Side-chain substitutions in a minibinder against methylglyoxal synthase

The starting design was a 75-residue, mostly helical minibinder directed against methylglyoxal synthase from Dehalococcoides mccartyi. It had no reliably predicted position on that target. Every structure and binding effect described here was computed rather than measured, so even the plausible ones remain predictions.

Target sequence: MEEPKITLGLIAHNNCKKDMVHLIQAYAHLMKGHHLIATKSTGELIRKHTGLPVILKESGPDGGELQLGGFVASGIIKAVIFLRDPLKRKSHEPDVTALMRVCDAHNIPLATNRATAACVLHTVLFHPDKLEDMPPKESDDDP

Starting binder sequence: SLADGRIYVKPEAKDKEELEHAIEEARLAIGLYTDWLNSPKGKRQPKADQDRARRHRAEIEASLRRLERERRRRQ

This is the structural model for those sequences.
């Protein structure tokens, strides 16, 4: 029986990195069946506190969010957790919009707060079949 | 228009810690592309996208061989 590994995209604003670590720590013993891709500083912190292997991309200012979007567009990333600081409304708004558009276009779950992120993690770990989403090629009819 | 989902592995390392990190990154990336290419979702992707992933994996495999050779030299 093929058991596909799920690749999860992870990014957090500085004030949300502890929340990200706490969420991943709560499920760390169950994450070894899956791949993690994160922006540099987020991923380094997850590695440090959990010991989980994480593929690191550039930091947000160096294009890390766009790199994650590329993995979403190619079908590699199956779900994204992007914990953002709501009090920093303008610092990363274009990044959230761009990532949201790519996730929407490819029908990929995007969690932008802790409660939704917990739901996404639960689905990844216990119901990964629900993350087998629609093929992205059928949206090629868009102009 | 969007990035190809390419993973870049640094080909050089200043010290032993950076070298071990680069080797680990390369191994993780190779595993990711391999698992994706063998998955039902990856197999449903266009052939061009699958071929691109194989090219990226091959580039990383070459980098890994160089990094492993360097690690042996430093030991």
């Amino acid at each position: 029986m093929e058991e596909p590994k799920i690749t999860l995209g992870l990014i957090a604003h500085n004030n949300c990195k502890k929340d990200m670590v706490h969420l991943i720590q709560a499920y760390a013993h169950l994450m070894k069946g899956h791949h993690l891709i994160a922006t540099k500083s987020t991923g380094e912190l997850i590695r440090k506190h959990t010991g989980l292997p994480v593929i690191l991309k550039e930091s947000g200012p160096d294009g890390g969010e766009l790199q994650l979007g590329g993995f979403v567009a190619s079908g590699i990333i199956k779900a994204v957790i992007f914990l953002r600081d709501p009090l920093k409304r303008k610092s990363h708004e274009p990044d959230v919009t761009a990532l949201m558009r790519v996730c929407d276009a490819h029908n990929i779950p995007l969690a932008t707060n802790r409660a939704t992120a917990a739901c996404v993690l639960h689905t990844v770990l216990f119901h990964p079949d629900k993350l087998e989403d629609m093929p992205p090629k059928e949206s090629d009819d868009d102009p | 228009s969007l990035a190809d989902g390419r993973i870049y592995v640094k080909p050089e390392a200043k010290d032993k810690e950076e070298l071990e990190h680069a080797i680990e990154e390369a191994r993780l990336a190779i595993g990711l592309y391999t698992d994706w290419l063998n998955s039902p979702k990856g197999k449903r992707q266009p052939k061009a996208d699958q071929d691109r992933a194989r090219r990226h994996r091959a580039e990383i495999e070459a980098s890994l061989r160089r990094l492993e050779r360097e690690r042996r030299r430093r030991q």

Each mutant carried one substitution in the binder and was compared with its parent, the best design up to that point.

The first mutant, R6I, replaced a long, positively charged loop residue with a branched hydrocarbon. Because the parent had no settled pose, R6 had no assignable contacts. Predicted affinity fell. The mutant could not be placed reliably either, so no particular interaction could be blamed.

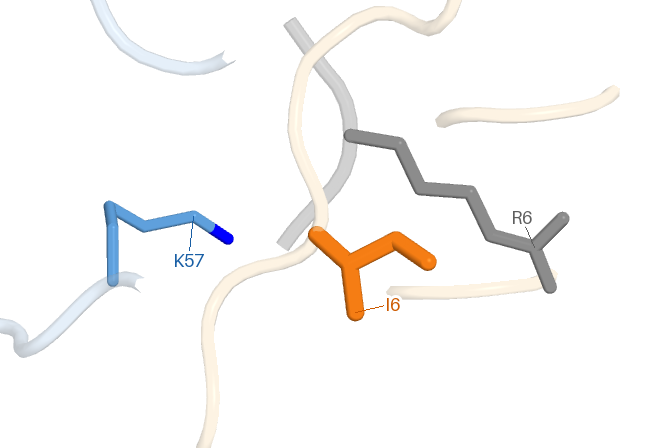
R6I is shown near target K57, with the old side chain gray, the new one orange and target residues blue, as in all the close-ups. Throughout, dashed lines are the polar contacts of just the one model drawn; a bond that most other predictions lack is treated as absent in the text.

R6V put a smaller branched side chain at the same loop position. This mutant was predicted to bind worse, and its placement remained uncertain. Both substitutions exchanged a flexible, charged residue for a nonpolar one, which may have been unsuitable in this loop.

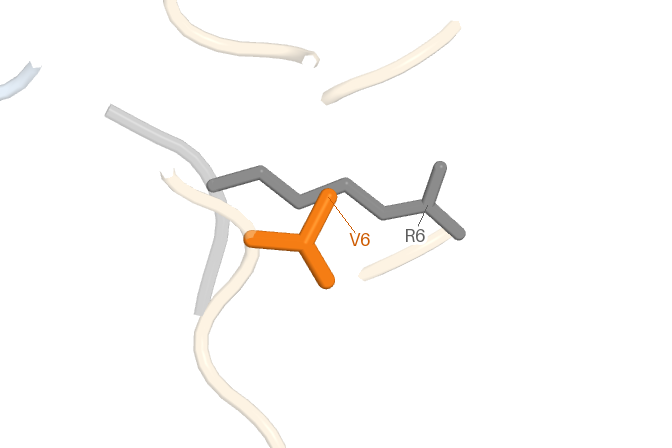
R6V is shown with no target residue near enough to be drawn.

D35E lengthened an acidic side chain in the binder's first helix by one methylene group. The aspartate had no known partner in the parent. The mutant was inferior by the score and yielded no dependable pose. Keeping the charge was evidently not enough, perhaps because the reach of the side chain also mattered.

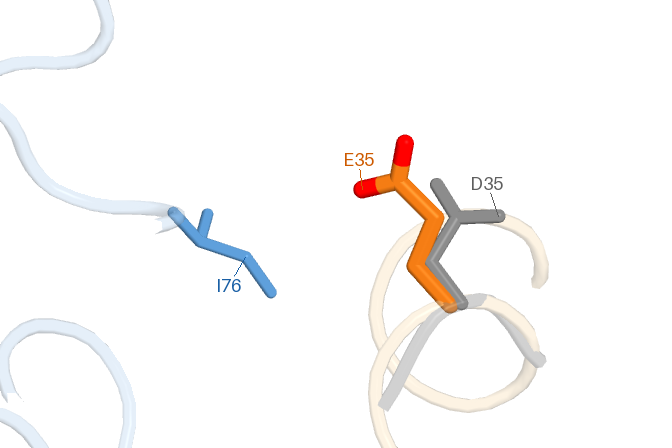
D35E is shown with target I76, the old binder overlaid on the new pose.

E24F exchanged another acid of the first helix, also without established contacts, for an aromatic ring. The substitution was predicted to weaken binding. A phenylalanine is generally useful where it can be buried against a nonpolar surface, and no convincing arrangement of that kind emerged.

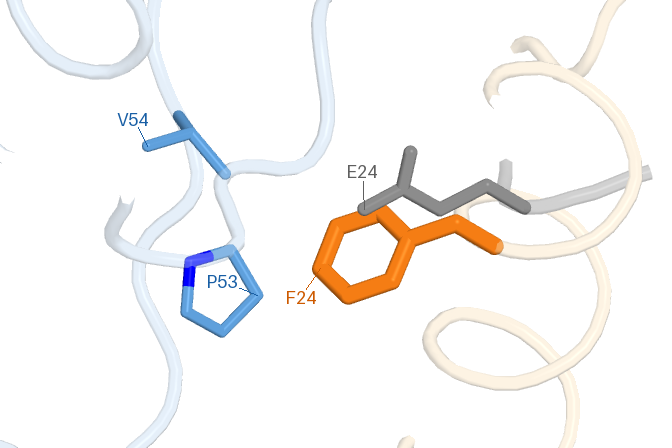
E24F is shown with target P53 and V54.

L32S substituted a small, polar serine for a leucine in the first helix whose partners were undetermined. Predicted affinity fell, and the complex stayed ill defined. Serine offers less nonpolar surface than leucine and favors a helix less, and either property could have contributed.

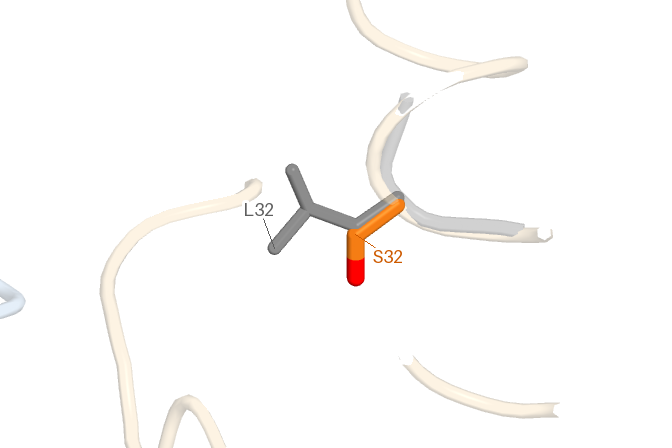
L32S is shown with the old binder overlaid on the new pose and no target residue within drawing range.

L32A shortened the same leucine to a methyl group. This mutant was also inferior by the score, with no trustworthy pose. Since alanine is an excellent helix former, the two results together suggested that the size and shape of leucine mattered more than its helical preference.

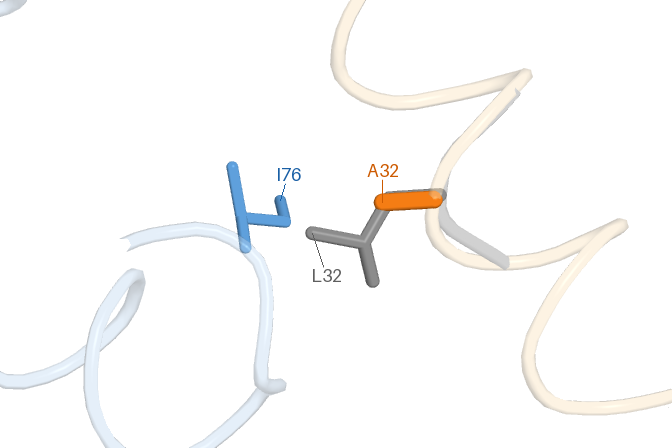
L32A is shown with target I76, the old binder overlaid on the new pose.

D4Q removed a negative charge from the loop near the binder's amino terminus, where D4 had no identifiable contact with the target. The mutant was predicted to bind worse. Its position was as uncertain as the parent's, leaving the loss unexplained.

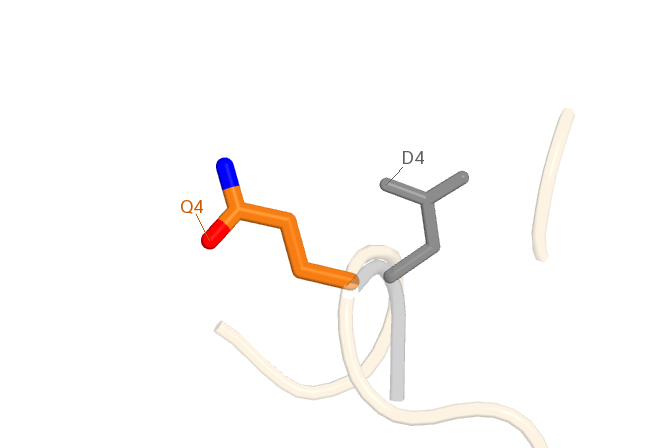
D4Q is shown with the old binder overlaid on the new pose and no target residue close enough to appear.

E24D kept the charge of the still unpaired E24 but drew it closer to the helix backbone. Predicted affinity fell, again without a well-defined complex. As phenylalanine had also fared poorly here, the position may have needed both the charge and the length of glutamate.

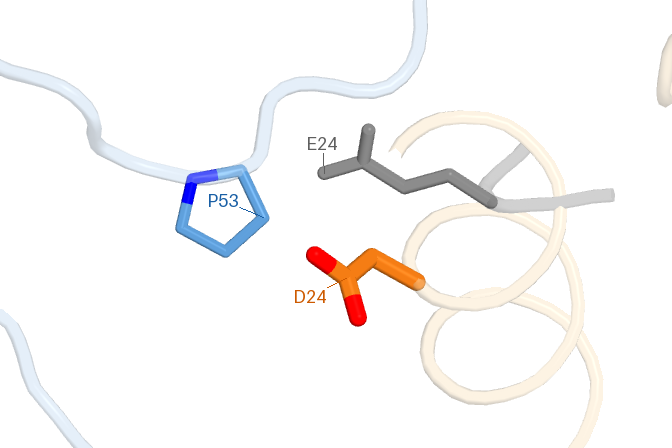
E24D is shown with target P53.

L28N placed a polar amide in the first helix, replacing a leucine whose contacts could not be assigned. The score was essentially unchanged, and the starting design remained the parent. A tie between two poorly placed designs said little about what this position would need in a defined interface.

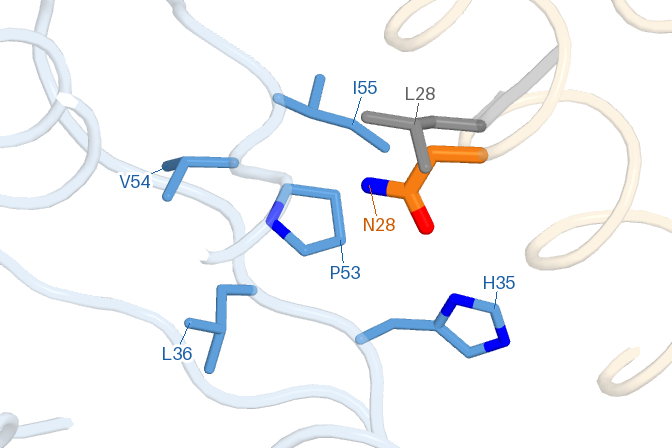
L28N is shown with target H35, L36, P53, V54 and I55.

E25Q converted a carboxylate in the first helix to a neutral amide of nearly the same size. E25 had no established partner. Predicted affinity rose sharply, and this mutant became the parent. The binder now had a well-defined pose, in which Q25 lay against target I55 and L56 and formed a hydrogen bond to the backbone of L56. These residues belong to a β-strand. An amide can donate a hydrogen bond to a backbone carbonyl, which a charged carboxylate cannot, and it costs less to remove from water beside nonpolar side chains. Those differences probably allowed the helix to settle against the strand.

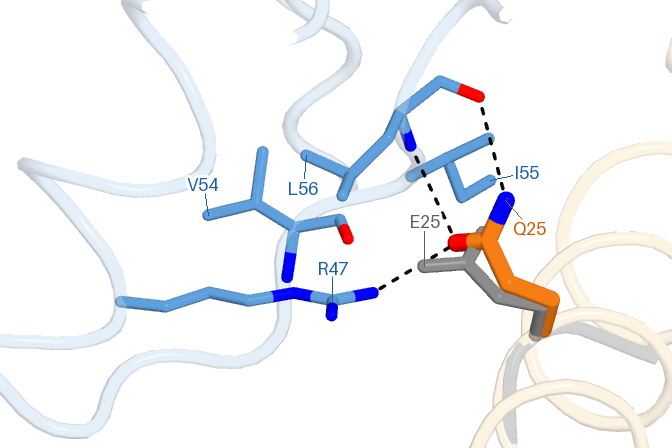
E25Q is shown with target R47, V54, I55 and L56.

K41R, made on the E25Q parent, altered a basic residue in the second helix that rested against target G75. The substitution was predicted to strengthen binding, and E25Q/K41R became the parent. R41 formed hydrogen bonds to the backbone of target G75 and I77 and a salt bridge with target D133. It also packed against target K78, although this brought two positive charges close together. The broad guanidinium group can donate hydrogen bonds to several acceptors at once, and its engagement of the target loop probably outweighed that repulsion.

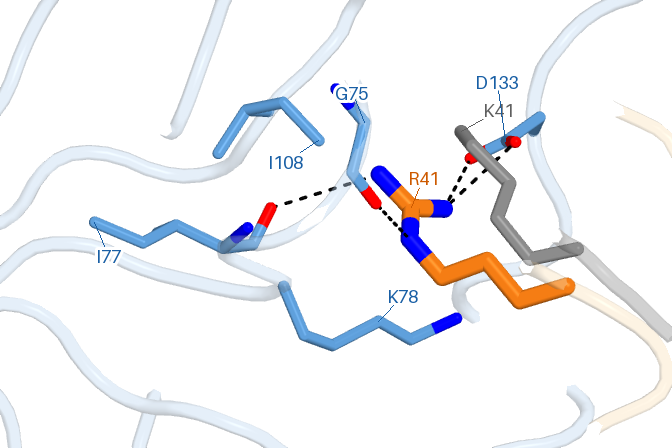
K41R is shown with target G75, I77, K78, I108 and D133.

Q45T shortened a binder loop residue that only grazed target S74, G75 and D133. Predicted binding was about the same, and the parent was kept. T45 retained just a faint contact with S74. The contacts it gave up had probably been too marginal to matter.

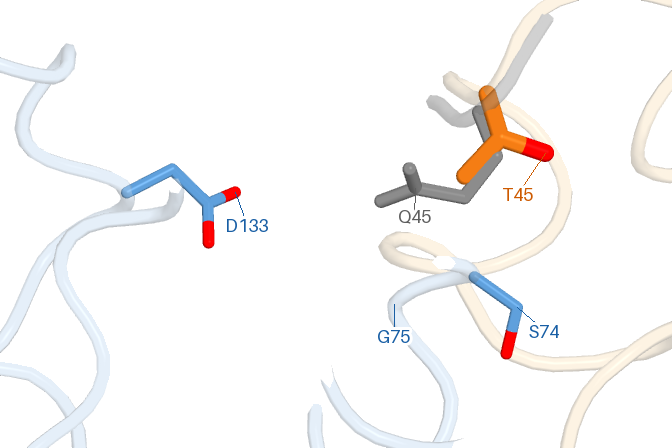
Q45T is shown with target S74, G75 and D133.

Q25W introduced a large indole ring in the first helix. In the current parent, Q25 was hydrogen-bonded to the backbone of both target V54 and L56 and packed against L56. The mutant was far inferior by the score. It no longer had a reliable pose, presumably because the rigid ring could neither reproduce the amide's hydrogen bonds nor fit against the strand. Taken with the original glutamate, this result pointed to a need for a slender, neutral, polar side chain.

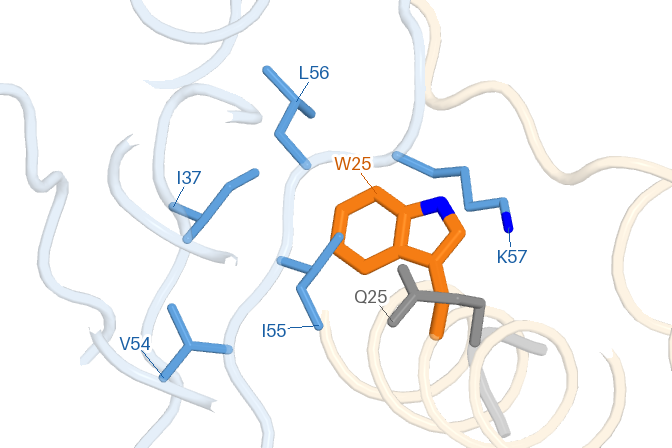
Q25W is shown with target I37, V54, I55, L56 and K57.

R41L replaced the arginine that bonded to the backbone of target G75 and I77, paired with D133 and lay beside the positive K78. The mutant was predicted to bind worse. L41 made only glancing contact with G75 and K78. The charge repulsion was gone, but so were the hydrogen bonds and the salt bridge, which suggested that this site valued a long hydrogen-bond donor above nonpolar bulk.

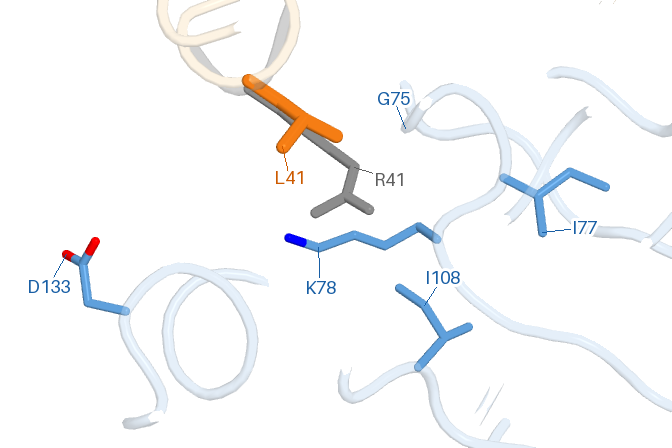
R41L is shown with target G75, I77, K78, I108 and D133.

D49N changed an acid to an amide in the third helix, where D49 had only brushed target S74. Predicted affinity rose, and E25Q/K41R/D49N became the parent. N49 packed against S74 and formed a hydrogen bond to its backbone, while the binder's Q45 came to rest on target G75. The likely explanation resembled that for E25Q: an amide could donate to the target backbone where a carboxylate of the same size could not. The closer fit of Q45 may have added to the gain.

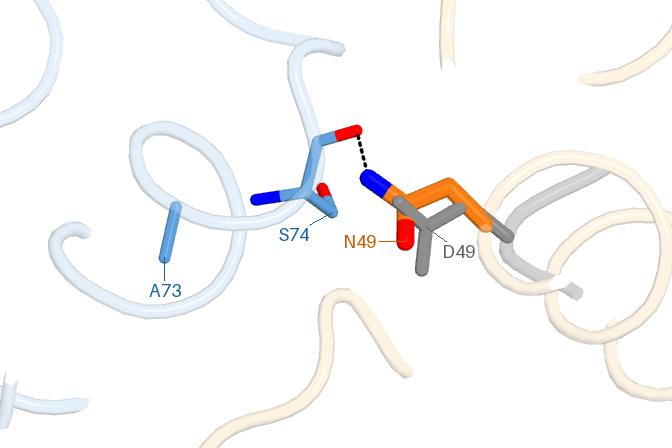
D49N is shown with target A73 and S74.

L32F enlarged the leucine in the first helix, which in this parent was seated against target H35, I37 and I55. Predicted affinity fell steeply. The defined pose was lost as well, probably because the wider, flat ring could not be accommodated between the helix and these strand residues. Serine and alanine had also been inferior here, although on the poorly placed starting design. All three results were consistent with a site fitted to leucine.

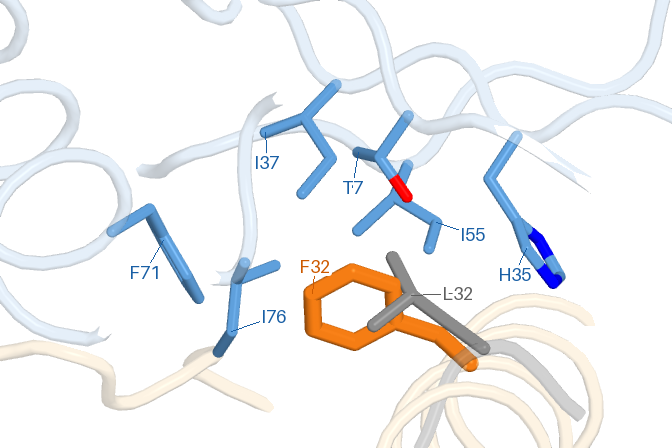
L32F is shown with target T7, H35, I37, I55, F71 and I76.

H21Y put a larger aromatic residue in the first helix, in place of a histidine that was in light contact with target R47, L56 and E58. The mutant was predicted to bind about as well as the parent and was not carried forward. Y21 did pack against R47 and L56, but this added contact, apparently at the rim of the interface, brought no clear benefit.

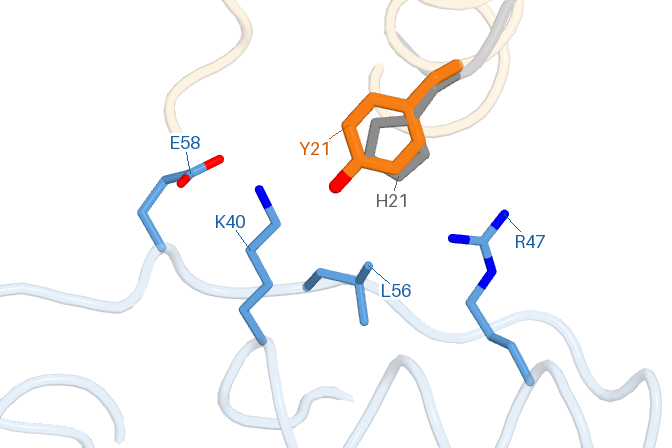
H21Y is shown with target K40, R47, L56 and E58.

G31Q added a side chain in the first helix, where the glycine scarcely reached target H35. The score was little changed, and the parent was retained. Q31 lay against H35, so there was room for it. The cost of immobilizing a flexible, polar side chain may have offset the modest gain in contact.

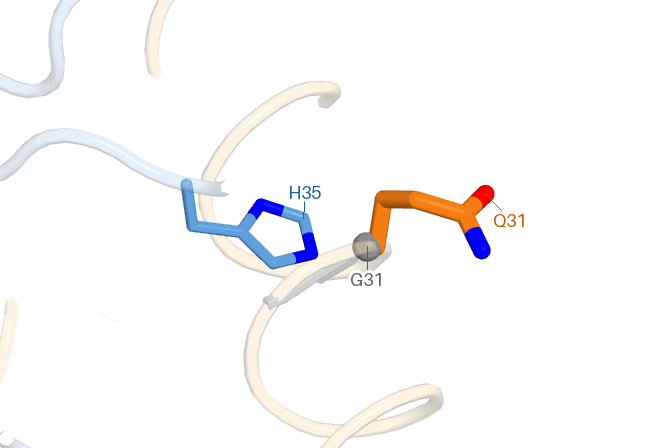
G31Q is shown with target H35.

The best design overall was therefore E25Q/K41R/D49N. It was predicted to bind far better than the starting design and had a confidently modelled interface.

Final binder sequence: SLADGRIYVKPEAKDKEELEHAIEQARLAIGLYTDWLNSPRGKRQPKANQDRARRHRAEIEASLRRLERERRRRQ

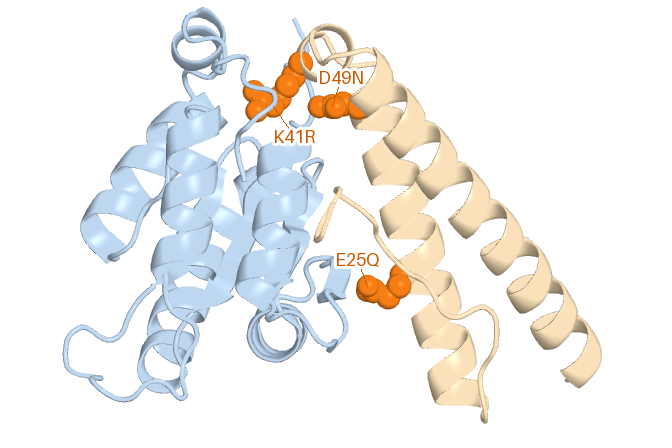
The whole final complex is shown with the target pale blue, the binder pale orange and the side chains that differ from the start as orange spheres.

The predictions favored a binder that covered the nonpolar surface of the target's strands and made hydrogen bonds to the accessible backbone around it. In the final model, the binder's L32 packed against target H35, I37 and I55, its L28 against P53 and I55, and its I7 against I55 and F71. The binder's Y33 and W36 covered target I76, and W36 also bonded to the backbone of G75. Among these packing positions, the evidence was strongest at 32, where leucine was preferred to both smaller and larger residues. Positions 7, 33 and 36 were never varied.

The predicted gains all came from side chains that reached the target backbone: glutamine at binder position 25 for V54 and L56, arginine at 41 for G75 and I77, and asparagine at 49 for S74. Acids appeared suitable where they met a positive partner, as binder E24 did with target R47 and binder D35 with target K5. These salt bridges may explain the earlier losses at positions 24 and 35, although those mutants lacked reliable poses. Binder R6 contacted target K57 through a backbone hydrogen bond, which did not explain its advantage over isoleucine and valine.

The predictions thus argued against carboxylates at positions 25 and 49, bulky rings at 25 and 32, and a nonpolar residue at 41. Additional packing at 21 or 31 offered little. What they favored was a closely fitted nonpolar center bordered by well-placed hydrogen-bond donors.